A binder at this site must solve two chemical problems at once: covering greasy side chains and finding partners for exposed backbone. The target, a DUF2927 domain-containing protein from Hymenobacteraceae, presents a loop of phenylalanines and glycines, a helix bearing valines, and a nearby strand. Burying the nonpolar groups is generally favorable, but a polar group stripped of water needs a new hydrogen bond.

Target sequence: MKKTFILFAFLSFLFTGCLTEEEEVTPELTQYDQSVISYFKEIGLGFFFGGSSEITRRWETDIKVYIEGTPTAENLSEFQKVRNEINALATNGFSIEVVSDKSQSNTTLFFGSVEQFSTLYPASAEVARVNLRAFSVWWNPSQEIYKSQIFIDNQQATATQQKSWTRGMLTGSIGLGQVSPTYSESIFYSKANTNTAFTQLDKDLIRLLYHPNMRIGLNKDEVGKVLENILLDEK

Starting minibinder, 85 residues: MKLIKDDKGIMMQWQAQEEDGFYELTLILLVEEDGKEKFVAVPLKFKKDVDDDELDEVIEEHRDEFDDDDFDFFKKQVKKARKFL

The predicted pose of the binder on its target:
Amino acid sequence: MKKTFILFAFLSFLFTGCLTEEEEVTPELTQYDQSVISYFKEIGLGFFFGGSSEITRRWETDIKVYIEGTPTAENLSEFQKVRNEINALATNGFSIEVVSDKSQSNTTLFFGSVEQFSTLYPASAEVARVNLRAFSVWWNPSQEIYKSQIFIDNQQATATQQKSWTRGMLTGSIGLGQVSPTYSESIFYSKANTNTAFTQLDKDLIRLLYHPNMRIGLNKDEVGKVLENILLDEK
Amino acid sequence: MKLIKDDKGIMMQWQAQEEDGFYELTLILLVEEDGKEKFVAVPLKFKKDVDDDELDEVIEEHRDEFDDDDFDFFKKQVKKARKFL
Repeated sequence: MKKTFILFAFLSFLFTGCLTEEEEVTPELTQYDQSVISYFKEIGLGFFFGGSSEITRRWETDIKVYIEGTPTAENLSEFQKVRNEINALATNGFSIEVVSDKSQSNTTLFFGSVEQFSTLYPASAEVARVNLRAFSVWWNPSQEIYKSQIFIDNQQATATQQKSWTRGMLTGSIGLGQVSPTYSESIFYSKANTNTAFTQLDKDLIRLLYHPNMRIGLNKDEVGKVLENILLDEK
Repeated sequence: MKLIKDDKGIMMQWQAQEEDGFYELTLILLVEEDGKEKFVAVPLKFKKDVDDDELDEVIEEHRDEFDDDDFDFFKKQVKKARKFL
């Protein structure tokens, strides 16, 4: 009876030791992590408009923005806020910078009227005729984004619309070019809205697209695996 | 007119307006003419409750504006835009 009791206590202690090894168990994705992966697949594969294949695309160089037109102080303030937020979220060394010489730019950001934009860019006049805001991106055969053009009306649009569109168009131009009805407060919301801030999900998409371990040219299944690995490694 | 498609990737644009039970969809396409890129507008009009066959008929009205490959691309863009309406 005494030996059997000691043996049970020893076995209980050994089982406690095995439970202690559970501290080395591989971390698991949370329900929030699964939502991030799902939303990344909705937003980060191709572009809402046009015939782009549904793969990851991003810039592999810094964005050099030349600001054009007749921007207001509020337009410039919101642009700098969005730029700083994106730069803080990108951990692969990517950044968005402003240049004062257009020949040094790879992105033009125009604030002004439809008429002003159309006069400056006749080849893009149809874009401004039908939309008060738009972005266009160009990518090379390696699927790297290397050029963009952004238009934001500041004559017909409300101040809130101008803030929302500055954030949305700049963020789309970095490779988050889809839209979705899933989250009504997201900057990527597909229905009419005046959302002016990133949600945590929006921020996580930016961070993950510009993570050192993210790659260009991944389809839905491939990107799912990469995102799982990134999110698990961050636990 | 020759469409610029996936290899150079240009994003944007369509807009739709609703009028009298119809959608007025304007699809903006990037084309190359004489070594220069420009955007061109292609308007379509169809009933809000259009079925697939009726939409295909509307799309086919544009057939002669495109080569075979470019027409297939155009059709895909119209149907993609329709999903968001």

All structures and outcomes here are computed predictions, and none has been tested by experiment.

At the start, the binder loop spanning I10 to Q15 lies against the target's aromatic loop (F47 to G51), its helix (V127, V130) and its strand (V137, W139). The binder's second and third strands also meet that helix, while its second helix runs along the aromatic loop. Each design edits the template, meaning the best design so far, and is compared with it.

## Design 1: Q13Y

Q13Y puts an aromatic ring in the binder loop, where the glutamine rests against target V127. Predicted affinity falls, and the edit is dropped. The tyrosine has no reliable placement, so contacts cannot explain the loss.

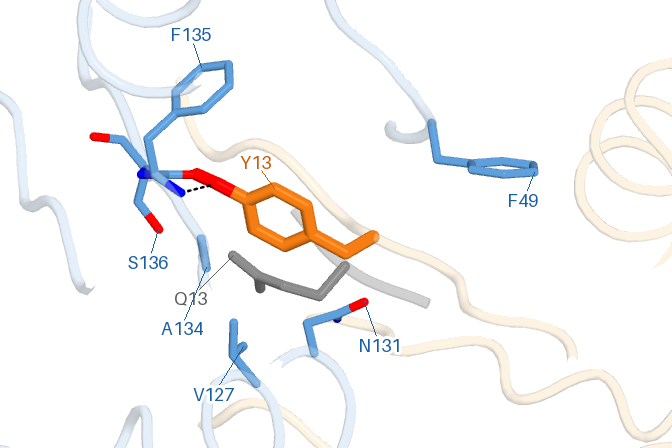
Q13Y, with the old side chain in gray, the new in orange, and target residues including F49, V127 and F135 in blue. The close-ups each come from a single predicted structure, whose polar contacts are dashed; the text counts only contacts that most of the models share.

## Design 2: I10V/F39L

I10V/F39L shrinks two binder side chains. I10, in the loop, touches target W138; F39, in the third strand, lies against target S124 and V127 and shares a backbone hydrogen bond with A123. The pair is predicted to bind worse and is not kept. The modelled arrangement is uncertain, and neither edit can be blamed alone.

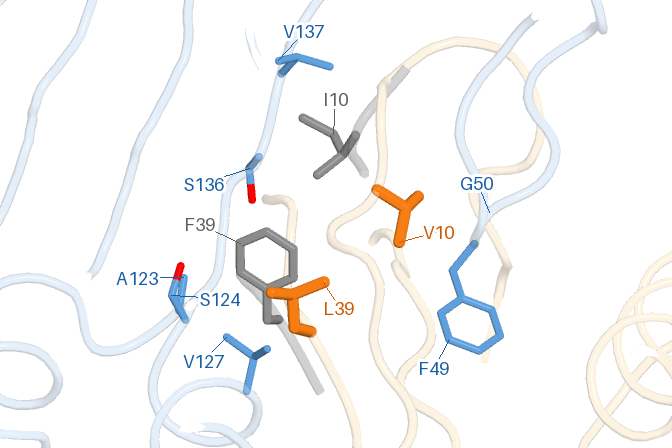
I10V/F39L near target F49, A123, S124, V127 and V137.

## Design 3: M11I

Binder M11 reaches from the loop to target F47, G50, V137 and W139. With M11I, predicted affinity falls, so methionine stays. No trustworthy pose emerges, but a shorter side chain that branches near the backbone may be unable to span the same surface.

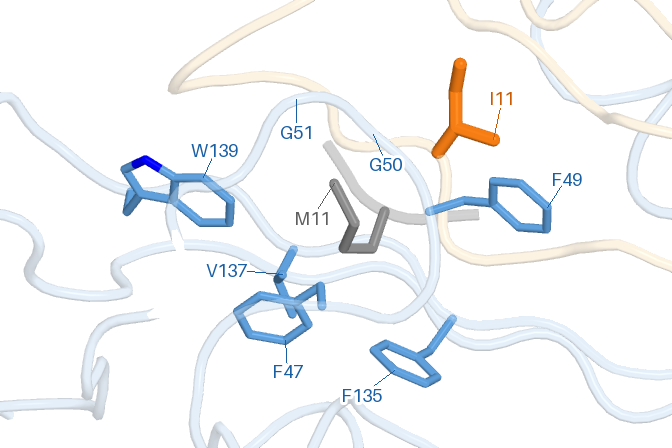
M11I among target F47, G50, V137 and W139.

## Design 4: A41H

A41H enlarges a residue in the binder's third strand that only grazes target E126 and R129. This design is predicted to bind far worse and is discarded. Its docking is uncertain. One possibility is that a histidine ring cannot fit where a methyl group does: light contact need not mean spare room.

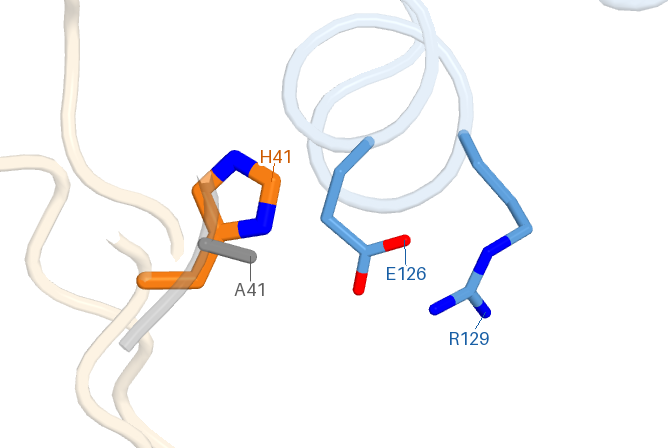
A41H beside target E126 and R129.

## Design 5: Q15M

Q15M removes a binder loop amide that touches target V130 and hydrogen-bonds to its backbone. Predicted affinity is about the same, and the template stands. Methionine keeps the V130 contact without the hydrogen bond, suggesting that the bond is worth little or that nonpolar contact makes up for it.

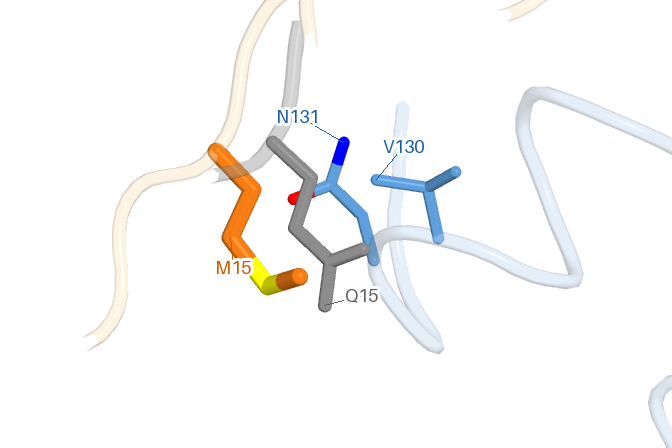
Q15M beside target V130 and N131.

## Design 6: F39M

F39M puts a flexible chain in place of the binder ring that meets target S124 and V127, next to the backbone bond with A123. Predicted affinity falls, and phenylalanine remains. There is no dependable pose to inspect, though hydrophobic character alone appears insufficient here.

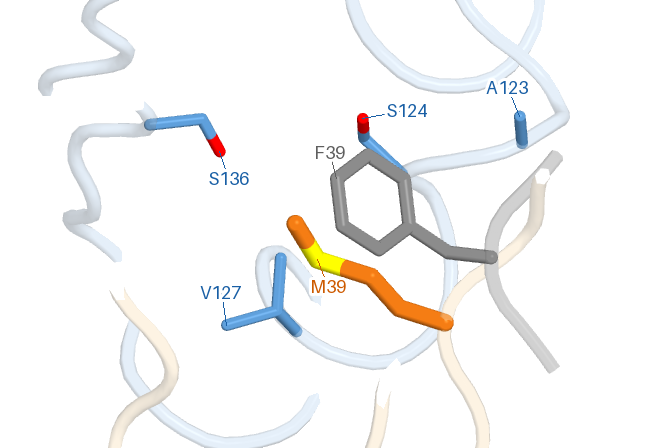
F39M near target A123, S124 and V127.

## Design 7: Q13E

Q13E gives the binder loop residue against target V127 a negative charge with little change in shape. The design is predicted to bind worse and is set aside. Its contacts are unresolved. Since tyrosine also loses, this template may favor a side chain that is both neutral and slim.

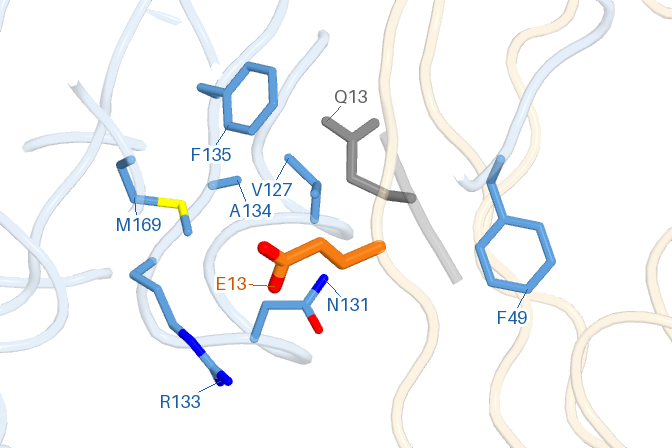
Q13E among target F49, V127, N131 and F135.

## Design 8: F39V

With F39V, a small branched residue takes over the binder strand position next to target A123, S124 and V127. Predicted affinity falls, leaving the template unchanged. Valine cannot be placed with confidence. Together with methionine and the less clear-cut leucine case, it suggests that the broad, flat ring suits this surface.

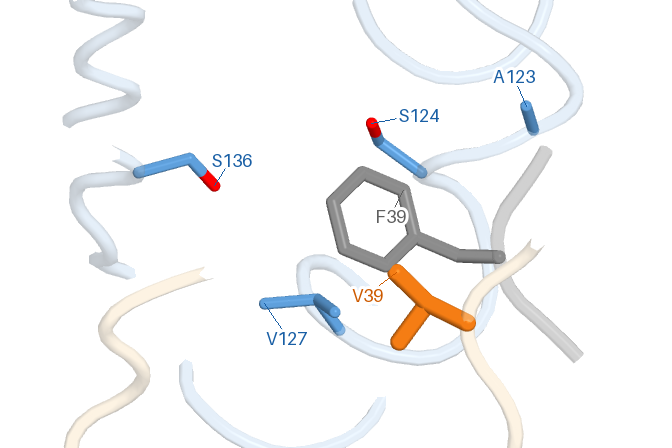
F39V near target A123, S124 and V127.

## Design 9: W14P

Binder W14 lies against target F48 and F49, and W14P exchanges this large loop residue for proline. Predicted affinity rises, and the design becomes the template.

P14 touches only F48, but its neighbors gain contacts. Binder K8 meets target W138, while binder G9 and I10 form backbone hydrogen bonds with target V137 and F49, respectively. Proline restricts backbone rotation and may favor a loop shape that pairs better with the target; removing the bulky indole could also help.

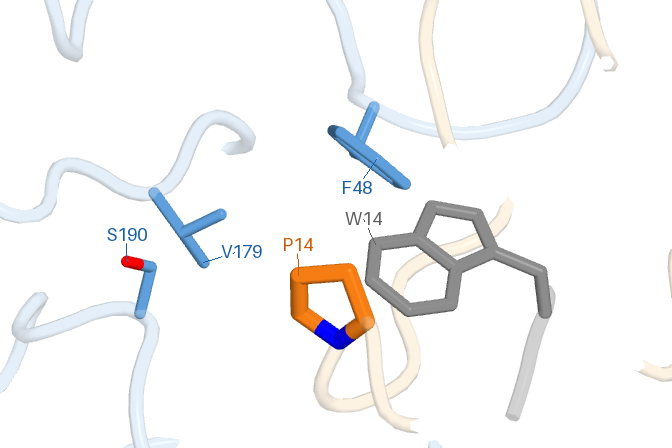
W14P near target F48, V179 and S190, with the old binder overlaid on the new pose.

## Design 10: Q15H

In this template, binder Q15 just brushes target N131 and R133. Q15H is predicted to bind better and is carried forward. Histidine settles against target V130, although binder M12 loses target F49 and binder Q13 loses its hydrogen bond to the backbone of target Y189. The ring may fit the rearranged loop well. Touching V130 is probably not the whole explanation, since methionine does so in the earlier template without a gain.

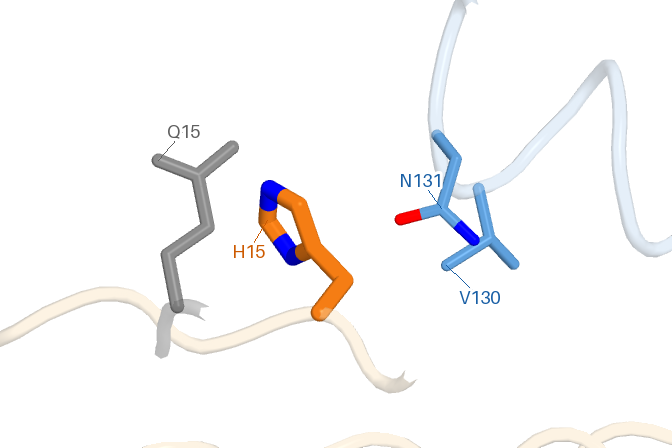
Q15H beside target V130 and N131, with the old binder overlaid on the new pose.

## Design 11: I10A

I10A trims a binder loop residue that skims target F47 to F49 and F135 to V137. Predicted affinity falls, so the template keeps isoleucine. Alanine retains only faint contact with F49, F135 and S136. In this pose, the isoleucine's weak contacts may add up to something useful.

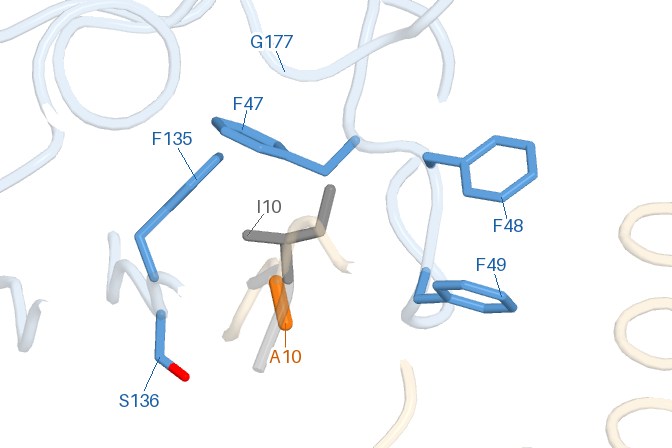
I10A among target F47, F48, F49, F135 and S136.

## Design 12: F84K

F84, in the binder's second helix, rests on target F48, V179, P181 and S190. F84K replaces its ring with a long, positively charged side chain. Predicted affinity rises, and the edit joins the template.

K84 still lies against F48 and V179, hydrogen-bonds to the backbones of target E42 and V179, and bonds to S190 through its own backbone. Lysine plausibly suits this mixed patch because its carbon chain covers nonpolar surface while its amino group reaches carbonyls. The pose also shifts: binder D7 gains contact with target S52 and hydrogen bonds to S53, while binder I28 leaves target V130. The benefit may therefore extend beyond the edited position.

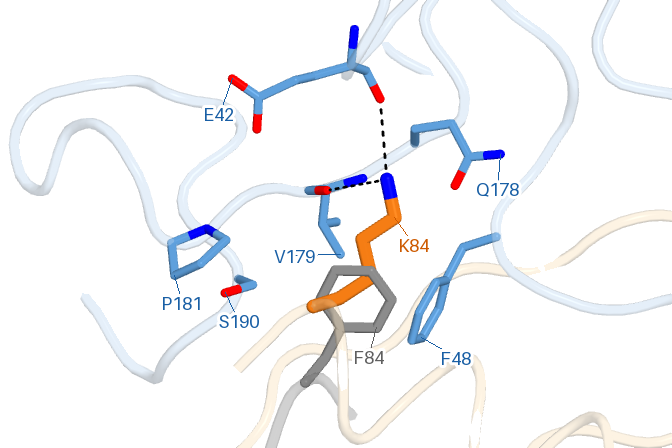
F84K among target E42, F48, V179, P181 and S190.

## Design 13: I10A/I28F

I10A/I28F shortens binder I10, now in glancing contact with target S136 and V137, and enlarges binder I28, which meets target F49 and V127 from the second strand. The combination is predicted to bind better, and both edits are kept.

A10 touches target F47, and F28 adds V130 and N131 to the isoleucine's partners. Meanwhile, binder D7 loses its contact with target S52 and its bond to the S53 backbone, and binder L85 loses a backbone bond to target K191. A ring bridging the target's aromatic loop and helix is an appealing explanation. However, I10A is tried alone only before the pose shifts, and I28F is never tried alone, so neither can take the credit.

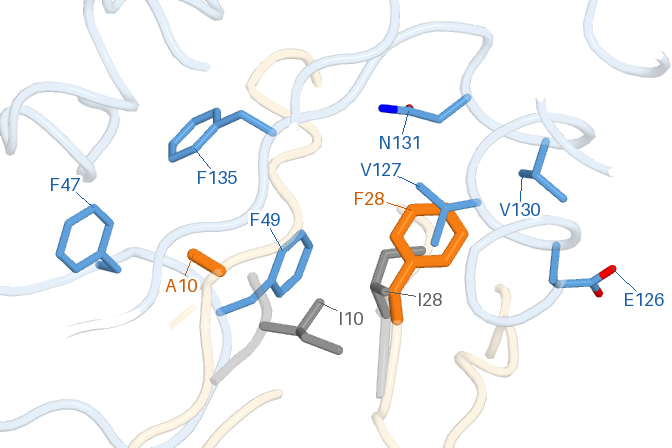
I10A/I28F near target F47, F49, V127, V130 and N131, with the old binder overlaid on the new pose.

## Design 14: Q13Y

Q13Y returns in a template where binder Q13 lies against target F49. Predicted affinity hardly changes, and glutamine stays. The tyrosine only grazes target F48 and N131. The contrast with design 1 suggests that the loop's new setting tolerates a ring but offers it little to grip.

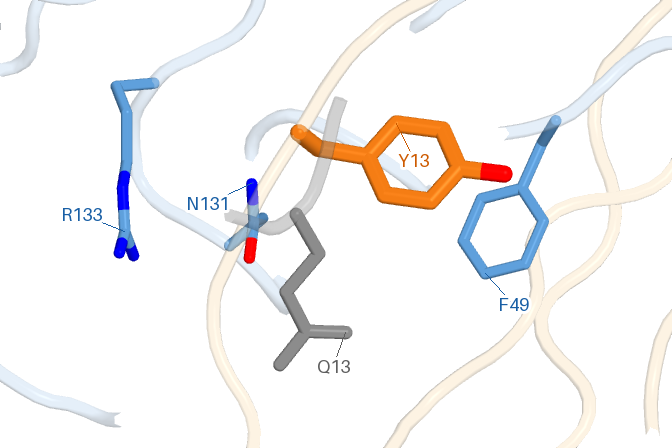
Q13Y near target F49, N131 and R133.

## Design 15: M12L

Binder M12 touches target F135, and M12L gives this loop position a branched side chain. The design is predicted to bind about as well as the template and is not adopted. Leucine meets target N131, A134 and M169 and pairs its backbone with that of F135. These contacts may simply offset the lost packing against F135.

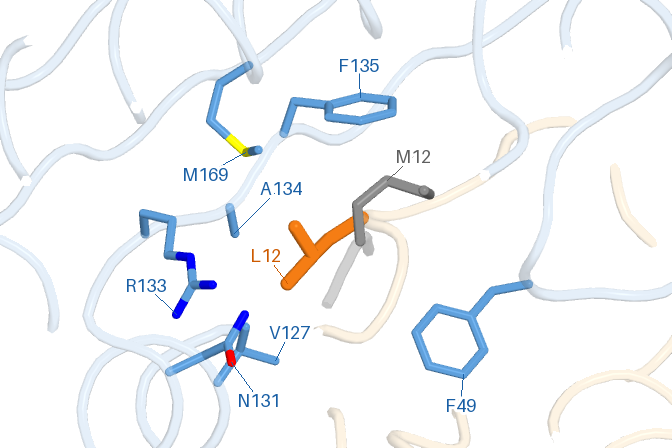
M12L among target N131, A134, F135 and M169.

## Design 16: F73H

F73H puts a smaller, more polar ring in the binder's second helix, where phenylalanine covers target G50 and G51. Predicted affinity holds roughly level, and the template retains F73. Histidine makes no persistent contact with the target, which suggests that covering these glycines contributes little.

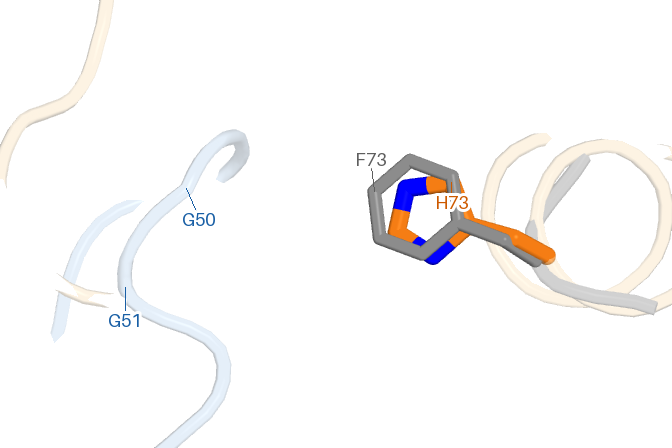
F73H beside target G50 and G51.

## What this target wants

The best design is design 13, which carries I10A/W14P/Q15H/I28F/F84K. It is predicted to bind far better than the starting binder, and its interface is modelled with confidence.

Final sequence: MKLIKDDKGAMMQPHAQEEDGFYELTLFLLVEEDGKEKFVAVPLKFKKDVDDDELDEVIEEHRDEFDDDDFDFFKKQVKKARKKL

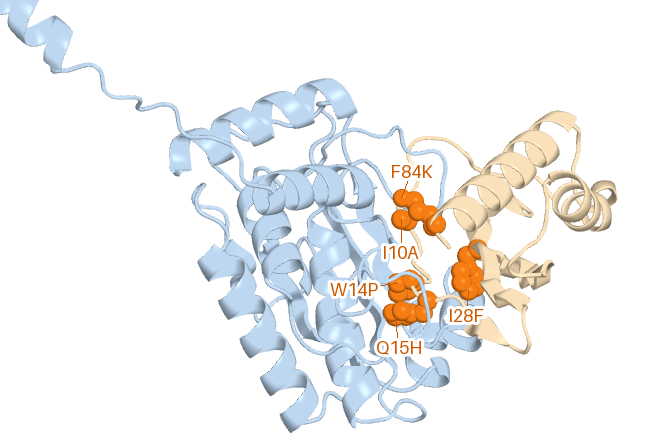
The final complex, with the target in pale blue, the binder in pale orange, and side chains that differ from the start as orange spheres.

The predictions favor aromatic cover over the target's helix. Binder F28 spans target F49, V127, V130 and N131, though its benefit is seen only together with A10. Binder F39 lies on V127 and pairs its backbone with target A123. At binder position 84, they favor lysine, which can rest on target F48 and V179 while hydrogen-bonding to backbone. Binder Q77 and K80 also bond to the backbone of the aromatic loop, and binder A16 to that of target S190 and A192, but no edit tests their importance.

In the binder loop, the predictions favor proline at 14 and histidine at 15, which in the final model hydrogen-bonds to target R133 and touches K191. Preferences at binder positions 10 and 13 appear to depend on the pose and accompanying edits, while positions 12 and 73 tolerate the replacements tried without gaining from them.

The binder edits to avoid, judging from predictions on the starting template, are smaller nonaromatic residues at 39, isoleucine in place of the flexible M11 and, above all, histidine at 41, where a small side chain is favored next to target E126.